Scientist: The target is a co-chaperone DjlA N-terminal domain-containing protein from Myxococcia, possibly just one domain of it: MDVANKLAVCKVVAQAILSDAEITDEERAFLDKLMERYQLDPAQRREVLRRNVGDDPAELVRGIDDPGARETTLRELARAVATDGVLAAAEEQLLARVADALGIPREKVEDLIADAVLES

The starting nanobody, numbered sequentially along its chain, is: QVQLVESGGGLVQAGGSLRLSCAASGSVSSIILMGWYRQAPGKERELVAAITRRSGRAYYADSVKGRFTISRDNAKNTVYLQMNSLKPEDTAVYYCAAFVWGARDPYWGQGTQVTVSS

Colleague: All structures here are modelled, so every effect on binding is a prediction rather than a measurement.

Scientist: What do the nanobody replacements L33→F in CDR1 and R54→L in CDR2 do?

Colleague: The pair is predicted to be beneficial and becomes the reference, the best design so far. F33 keeps the target's A114 and L118 and also reaches V117, plausibly covering this hydrophobic patch better. L54 retains a backbone hydrogen bond to target E110 and adds packing against R106 and E107, while binder R53 gains a salt bridge to E110. Neither replacement can be credited alone.

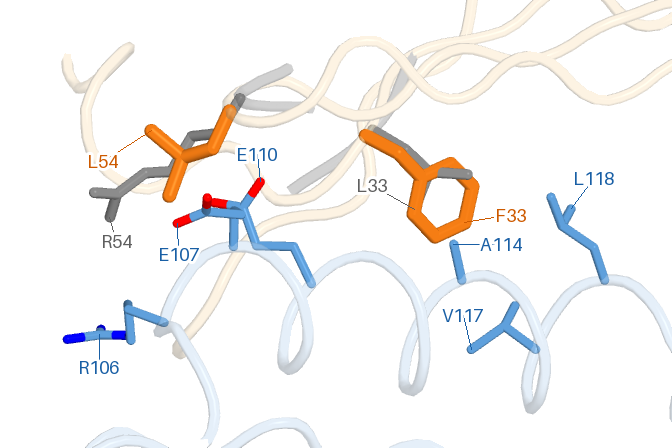
L33→F and R54→L beside target R106, E107, E110, A114, V117 and L118, with old side chains gray, new ones orange and target residues blue. In every panel, a dashed line is a polar contact in that particular model; only those that persist from model to model count as bonds in the text.

Scientist: What about R57→K in CDR2 with A103→G in CDR3?

Colleague: That is predicted to be neutral, so the reference stays. Lysine, also positive, preserves the salt bridge to target D115 and packing on D111. Binder position 103 only grazes the target either way.

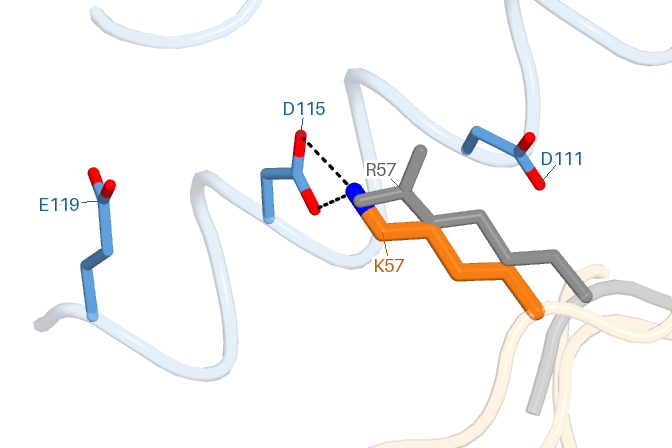
R57→K beside target D111, D115 and E119.

Scientist: And S55→H with G102→V?

Colleague: These are predicted to be strongly deleterious, and no reliable binding arrangement emerges. In the reference, S55 hydrogen-bonds to target D111, and G102 pairs backbone to backbone with target L87. Larger side chains might crowd either site.

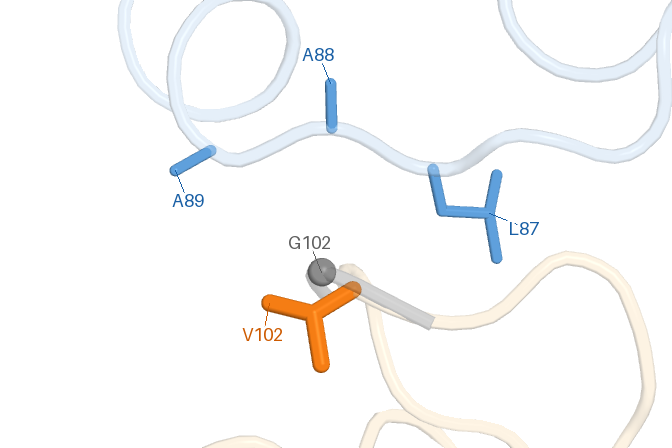
G102→V, overlaid on the reference pose, near target L87, A88 and A89.

Scientist: How do T52→R and R53→K fare in CDR2?

Colleague: The prediction is strongly deleterious, again without a dependable pose. T52 normally hydrogen-bonds to target D111, and R53 forms a salt bridge with E110. Extra positive charge looks suited to those acids, but arginine may be too long to replace threonine.

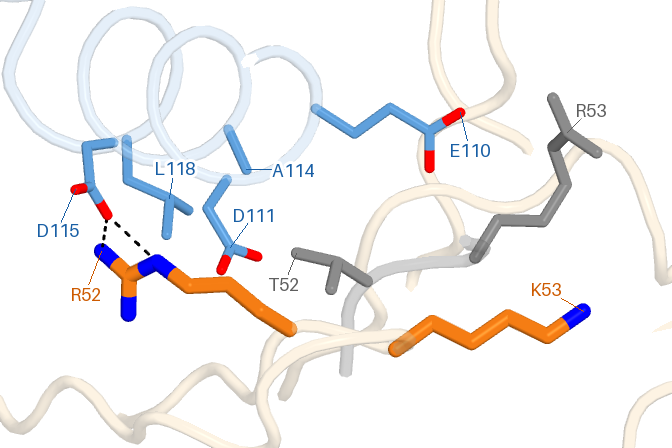
T52→R and R53→K with target E110, D111, A114, D115 and L118.

Scientist: Suppose we take I32→F and S55→M.

Colleague: That design is predicted to be strongly deleterious. F32 adds target L87 to its contacts with E110 and I113, but M55 loses serine's hydrogen bond to D111, despite gaining a backbone one to E110. The binder's R53 salt bridge and F33's contact with target V117 also vanish, suggesting that the added bulk shifts the loops.

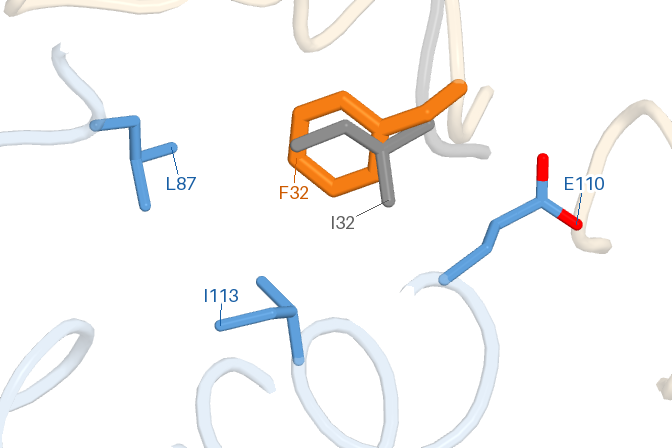
I32→F beside target L87, E110 and I113.

Scientist: What happens with F33→N and G102→L?

Colleague: A strongly deleterious effect is predicted, with no trustworthy placement. Polar asparagine seems a poor substitute for phenylalanine against target A114, V117 and L118, and leucine may disturb the backbone pairing with target L87. Either could be responsible.

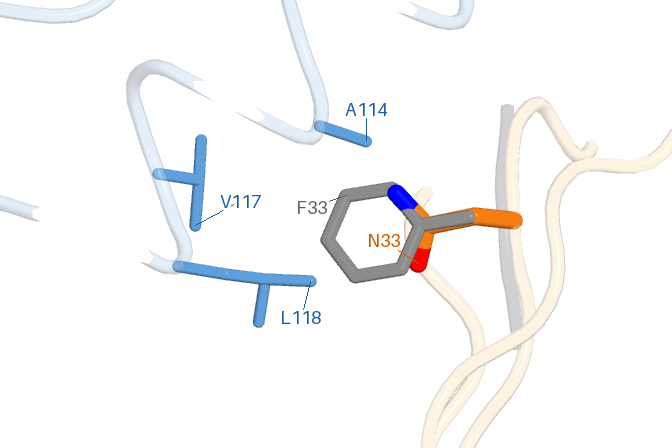
F33→N, overlaid on the reference pose, near target A114, V117 and L118.

Scientist: And R57→K with R104→D?

Colleague: This is predicted to be neutral, leaving the reference unchanged. K57 again holds the salt bridge to target D115. Binder position 104 trades packing on target V86 for a hydrogen bond to A89's backbone, apparently an even exchange.

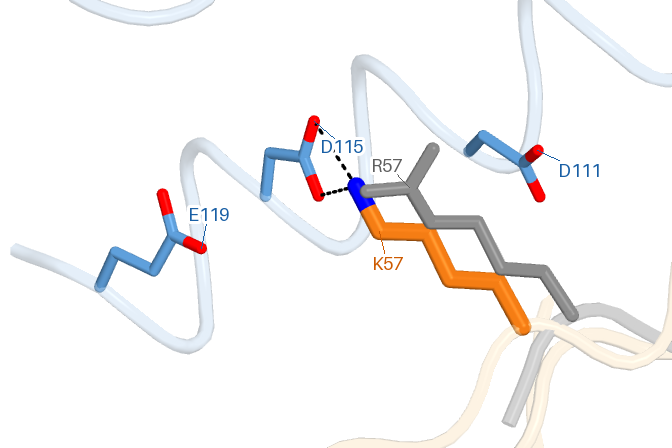
R57→K with target D111, D115 and E119.

Scientist: What about L54→R with D105→G in CDR3?

Colleague: They are predicted to be beneficial, and this becomes the reference. D105 has no stable target contact, whereas G105 makes a backbone-to-backbone hydrogen bond with target G85, perhaps because glycine lets the loop bend closer. The restored R54 keeps its contacts with target E107 and E110 but leaves R106. The new bond is a plausible explanation, though not an isolated one.

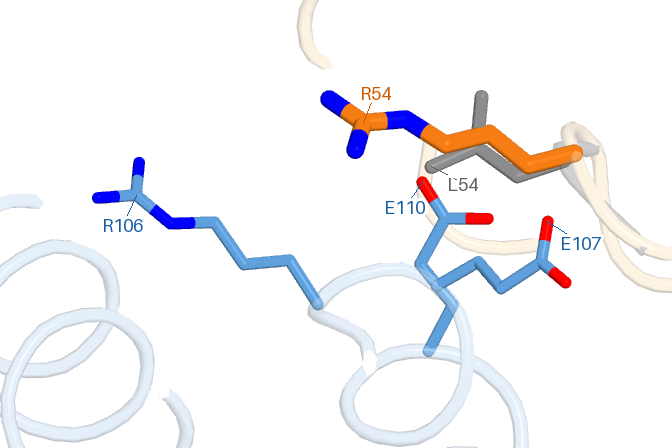
L54→R beside target R106, E107 and E110.

Scientist: From there, how do R54→L and G102→R do?

Colleague: The combination is predicted to be deleterious. L54 regains target R106 but loses its backbone bond to E110. R102 keeps the pairing with target L87, packs on A89 and forms a salt bridge with E92, yet the design is worse overall.

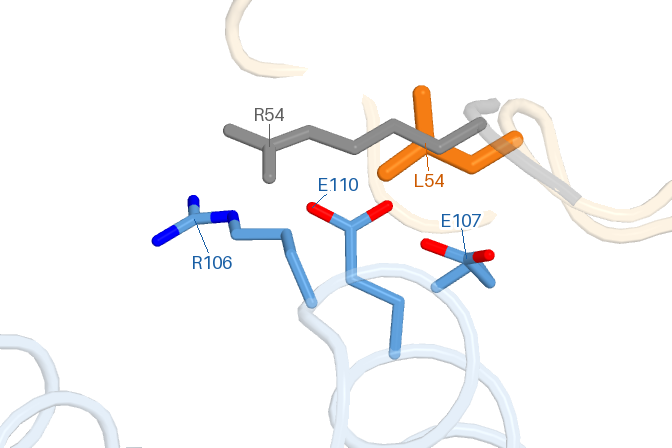
R54→L near target R106, E107 and E110.

Scientist: And G102→R with R57→K?

Colleague: That too is predicted to be deleterious. R102 makes the same new contacts, and K57 keeps target D115 while avoiding the nearby like charge of K108. The contacts don't explain the decline. Since K57 appears in neutral designs, I suspect the loss of glycine, whose backbone freedom may suit this loop.

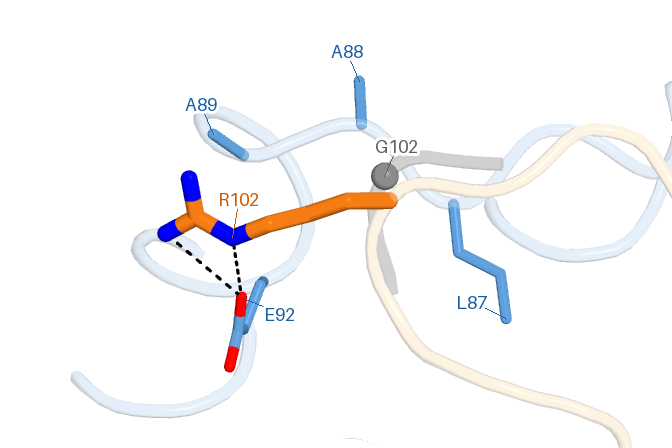
G102→R beside target L87, A88, A89 and E92.

Scientist: What do M34→R and R54→L give?

Colleague: A neutral result is predicted, and the reference stands. Neither residue at binder position 34 steadily touches the target, and L54 matches arginine's contacts with target E107 and E110. This tolerance hints that F33 and G105 account for the earlier gains.

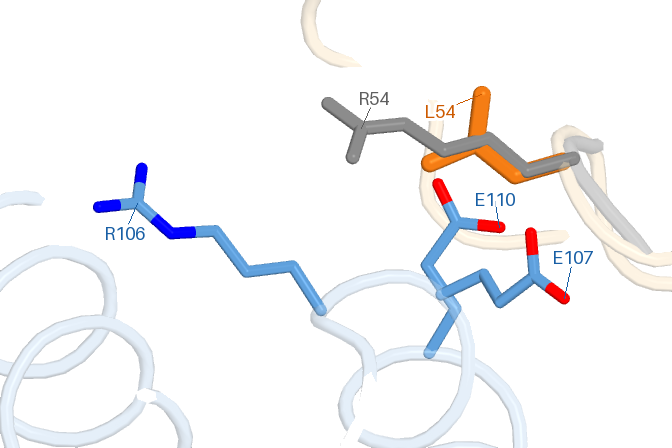
R54→L with target R106, E107 and E110.

Scientist: How about I32→K and R104→K?

Colleague: They are predicted to be strongly deleterious, with the pose left uncertain. I32 packs on target E110 and I113, and R104 on V86. Because position 104 accepts even aspartate in another design, placing a charge against hydrophobic I113 seems the likelier problem.

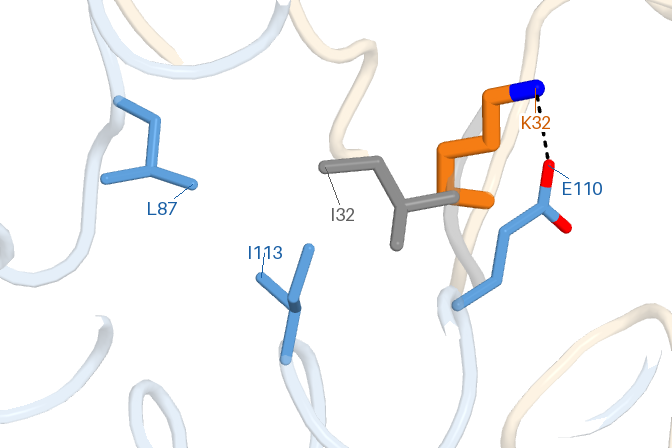
I32→K with target L87, E110 and I113.

Scientist: And F33→L with G102→S?

Colleague: Here the predicted effect is strongly deleterious. The smaller L33 no longer reaches target V117. S102 keeps the L87 pairing and adds a hydrogen bond to target A89's backbone, but binder T52 loses its bond to D111.

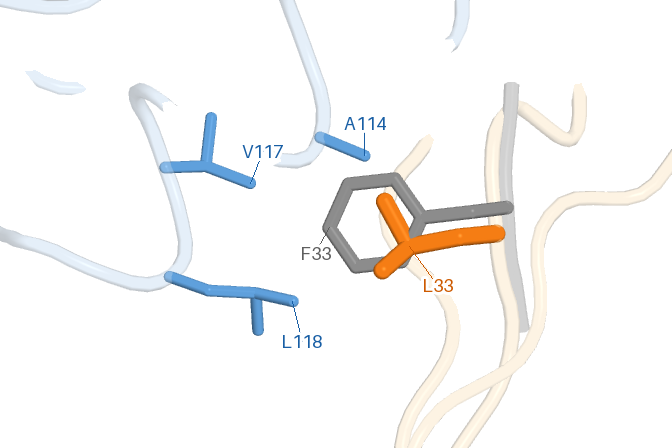
F33→L beside target A114, V117 and L118.

Scientist: What if F33→L comes with A103→S instead?

Colleague: That is predicted to be deleterious, though less severely. The contact with target V117 and the bond from binder T52 to D111 are again missing, while S103 gains a backbone bond with target L87. Together these designs suggest that both F33 and G102 matter.

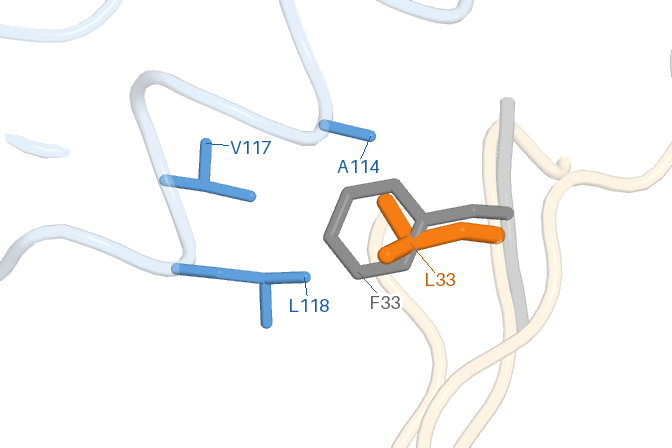
F33→L with target A114, V117 and L118.

Scientist: What about Y59→K in CDR2 and F99→P in CDR3?

Colleague: The design is predicted to be deleterious. Y59 hydrogen-bonds to target D115 and D111's backbone while packing on A114, D115 and L118. Lysine offers only a salt bridge to D115, probably too little in return. P99 still touches target V117.

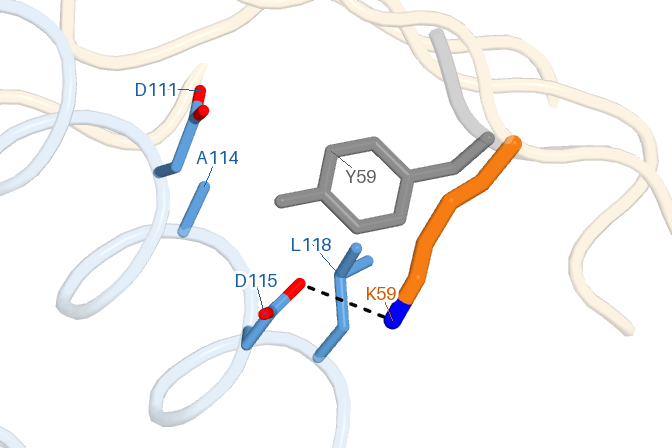
Y59→K beside target D111, A114, D115 and L118.

Scientist: And F99→Y with A103→G?

Colleague: These are predicted to be neutral and are not carried forward. Tyrosine preserves the aromatic packing on target V117. G103 gains a backbone bond with target L87, without a clear overall advantage.

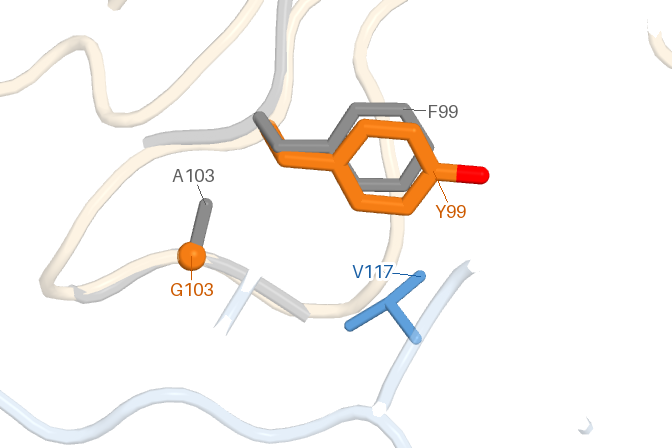
F99→Y and A103→G with target V117.

Scientist: How do V100→L and W101→R fare in CDR3?

Colleague: Their effect is predicted to be strongly deleterious. W101 packs against target L87, E92, L95 and I113, a largely hydrophobic surface. Arginine abandons it for a salt bridge with E110, close to the target's positive R106, and binder G102 loses its L87 pairing. L100 gives up only a glancing contact, so losing tryptophan is the likelier cause.

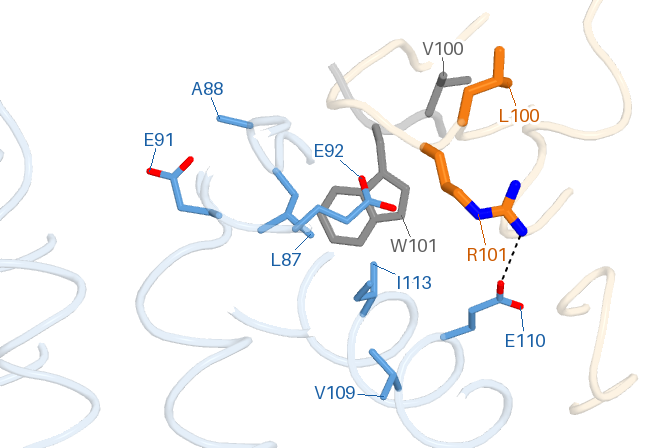
V100→L and W101→R with target L87, A88, E91, E92, V109, E110 and I113.

Scientist: And R57→I with G105→L?

Colleague: This pair is predicted to be strongly deleterious. I57 still packs on target D111 but cannot form the salt bridge with D115. L105 loses the backbone bond to target G85 and merely brushes V86. Both losses may contribute.

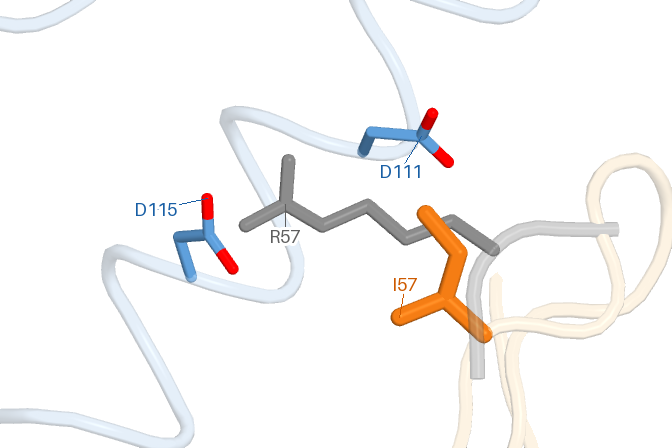
R57→I beside target D111 and D115.

Scientist: Which design comes out best overall?

Colleague: The eighth, which carries L33→F and D105→G, with R54 restored. It is predicted to be strongly beneficial relative to the start, with a confidently modelled interface. Its sequence is: QVQLVESGGGLVQAGGSLRLSCAASGSVSSIIFMGWYRQAPGKERELVAAITRRSGRAYYADSVKGRFTISRDNAKNTVYLQMNSLKPEDTAVYYCAAFVWGARGPYWGQGTQVTVSS

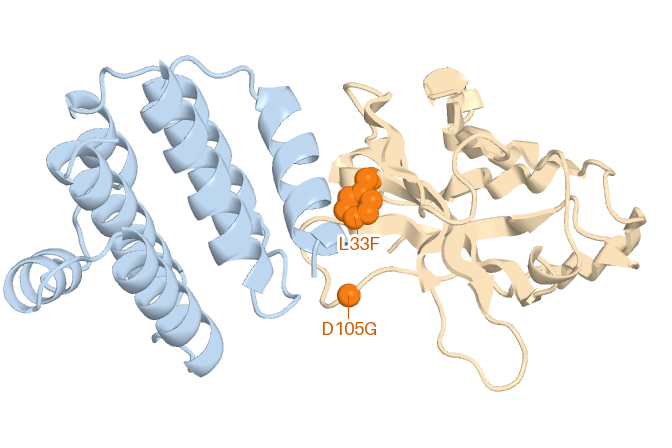
The whole final complex, with the target pale blue, the binder pale orange and side chains that differ from the start as orange spheres.

Scientist: So what does this target want from a binder?

Colleague: The predictions favor hydrophobic cover for its helical surface: binder I32 against target I113, F33 against A114, V117 and L118, an aromatic at 99 against V117, and W101 against L87, L95 and I113. For the target's acidic E110, D111 and D115, they favor small hydroxyl-bearing T52 and S55, positive R53, arginine or lysine at 57, and Y59, which both packs and hydrogen-bonds. Glycines at binder positions 102 and 105 suit backbone pairing with the target loop at L87 and G85. Binder positions 54, 103 and 104 appear more forgiving.

With the caveat that every replacement comes paired with another, the predictions argue against bulk at binder positions 52 and 55, charge at 32 or 101, a smaller residue at 33, and replacing either of those glycines. A new salt bridge is not enough if it costs packing or loop fit.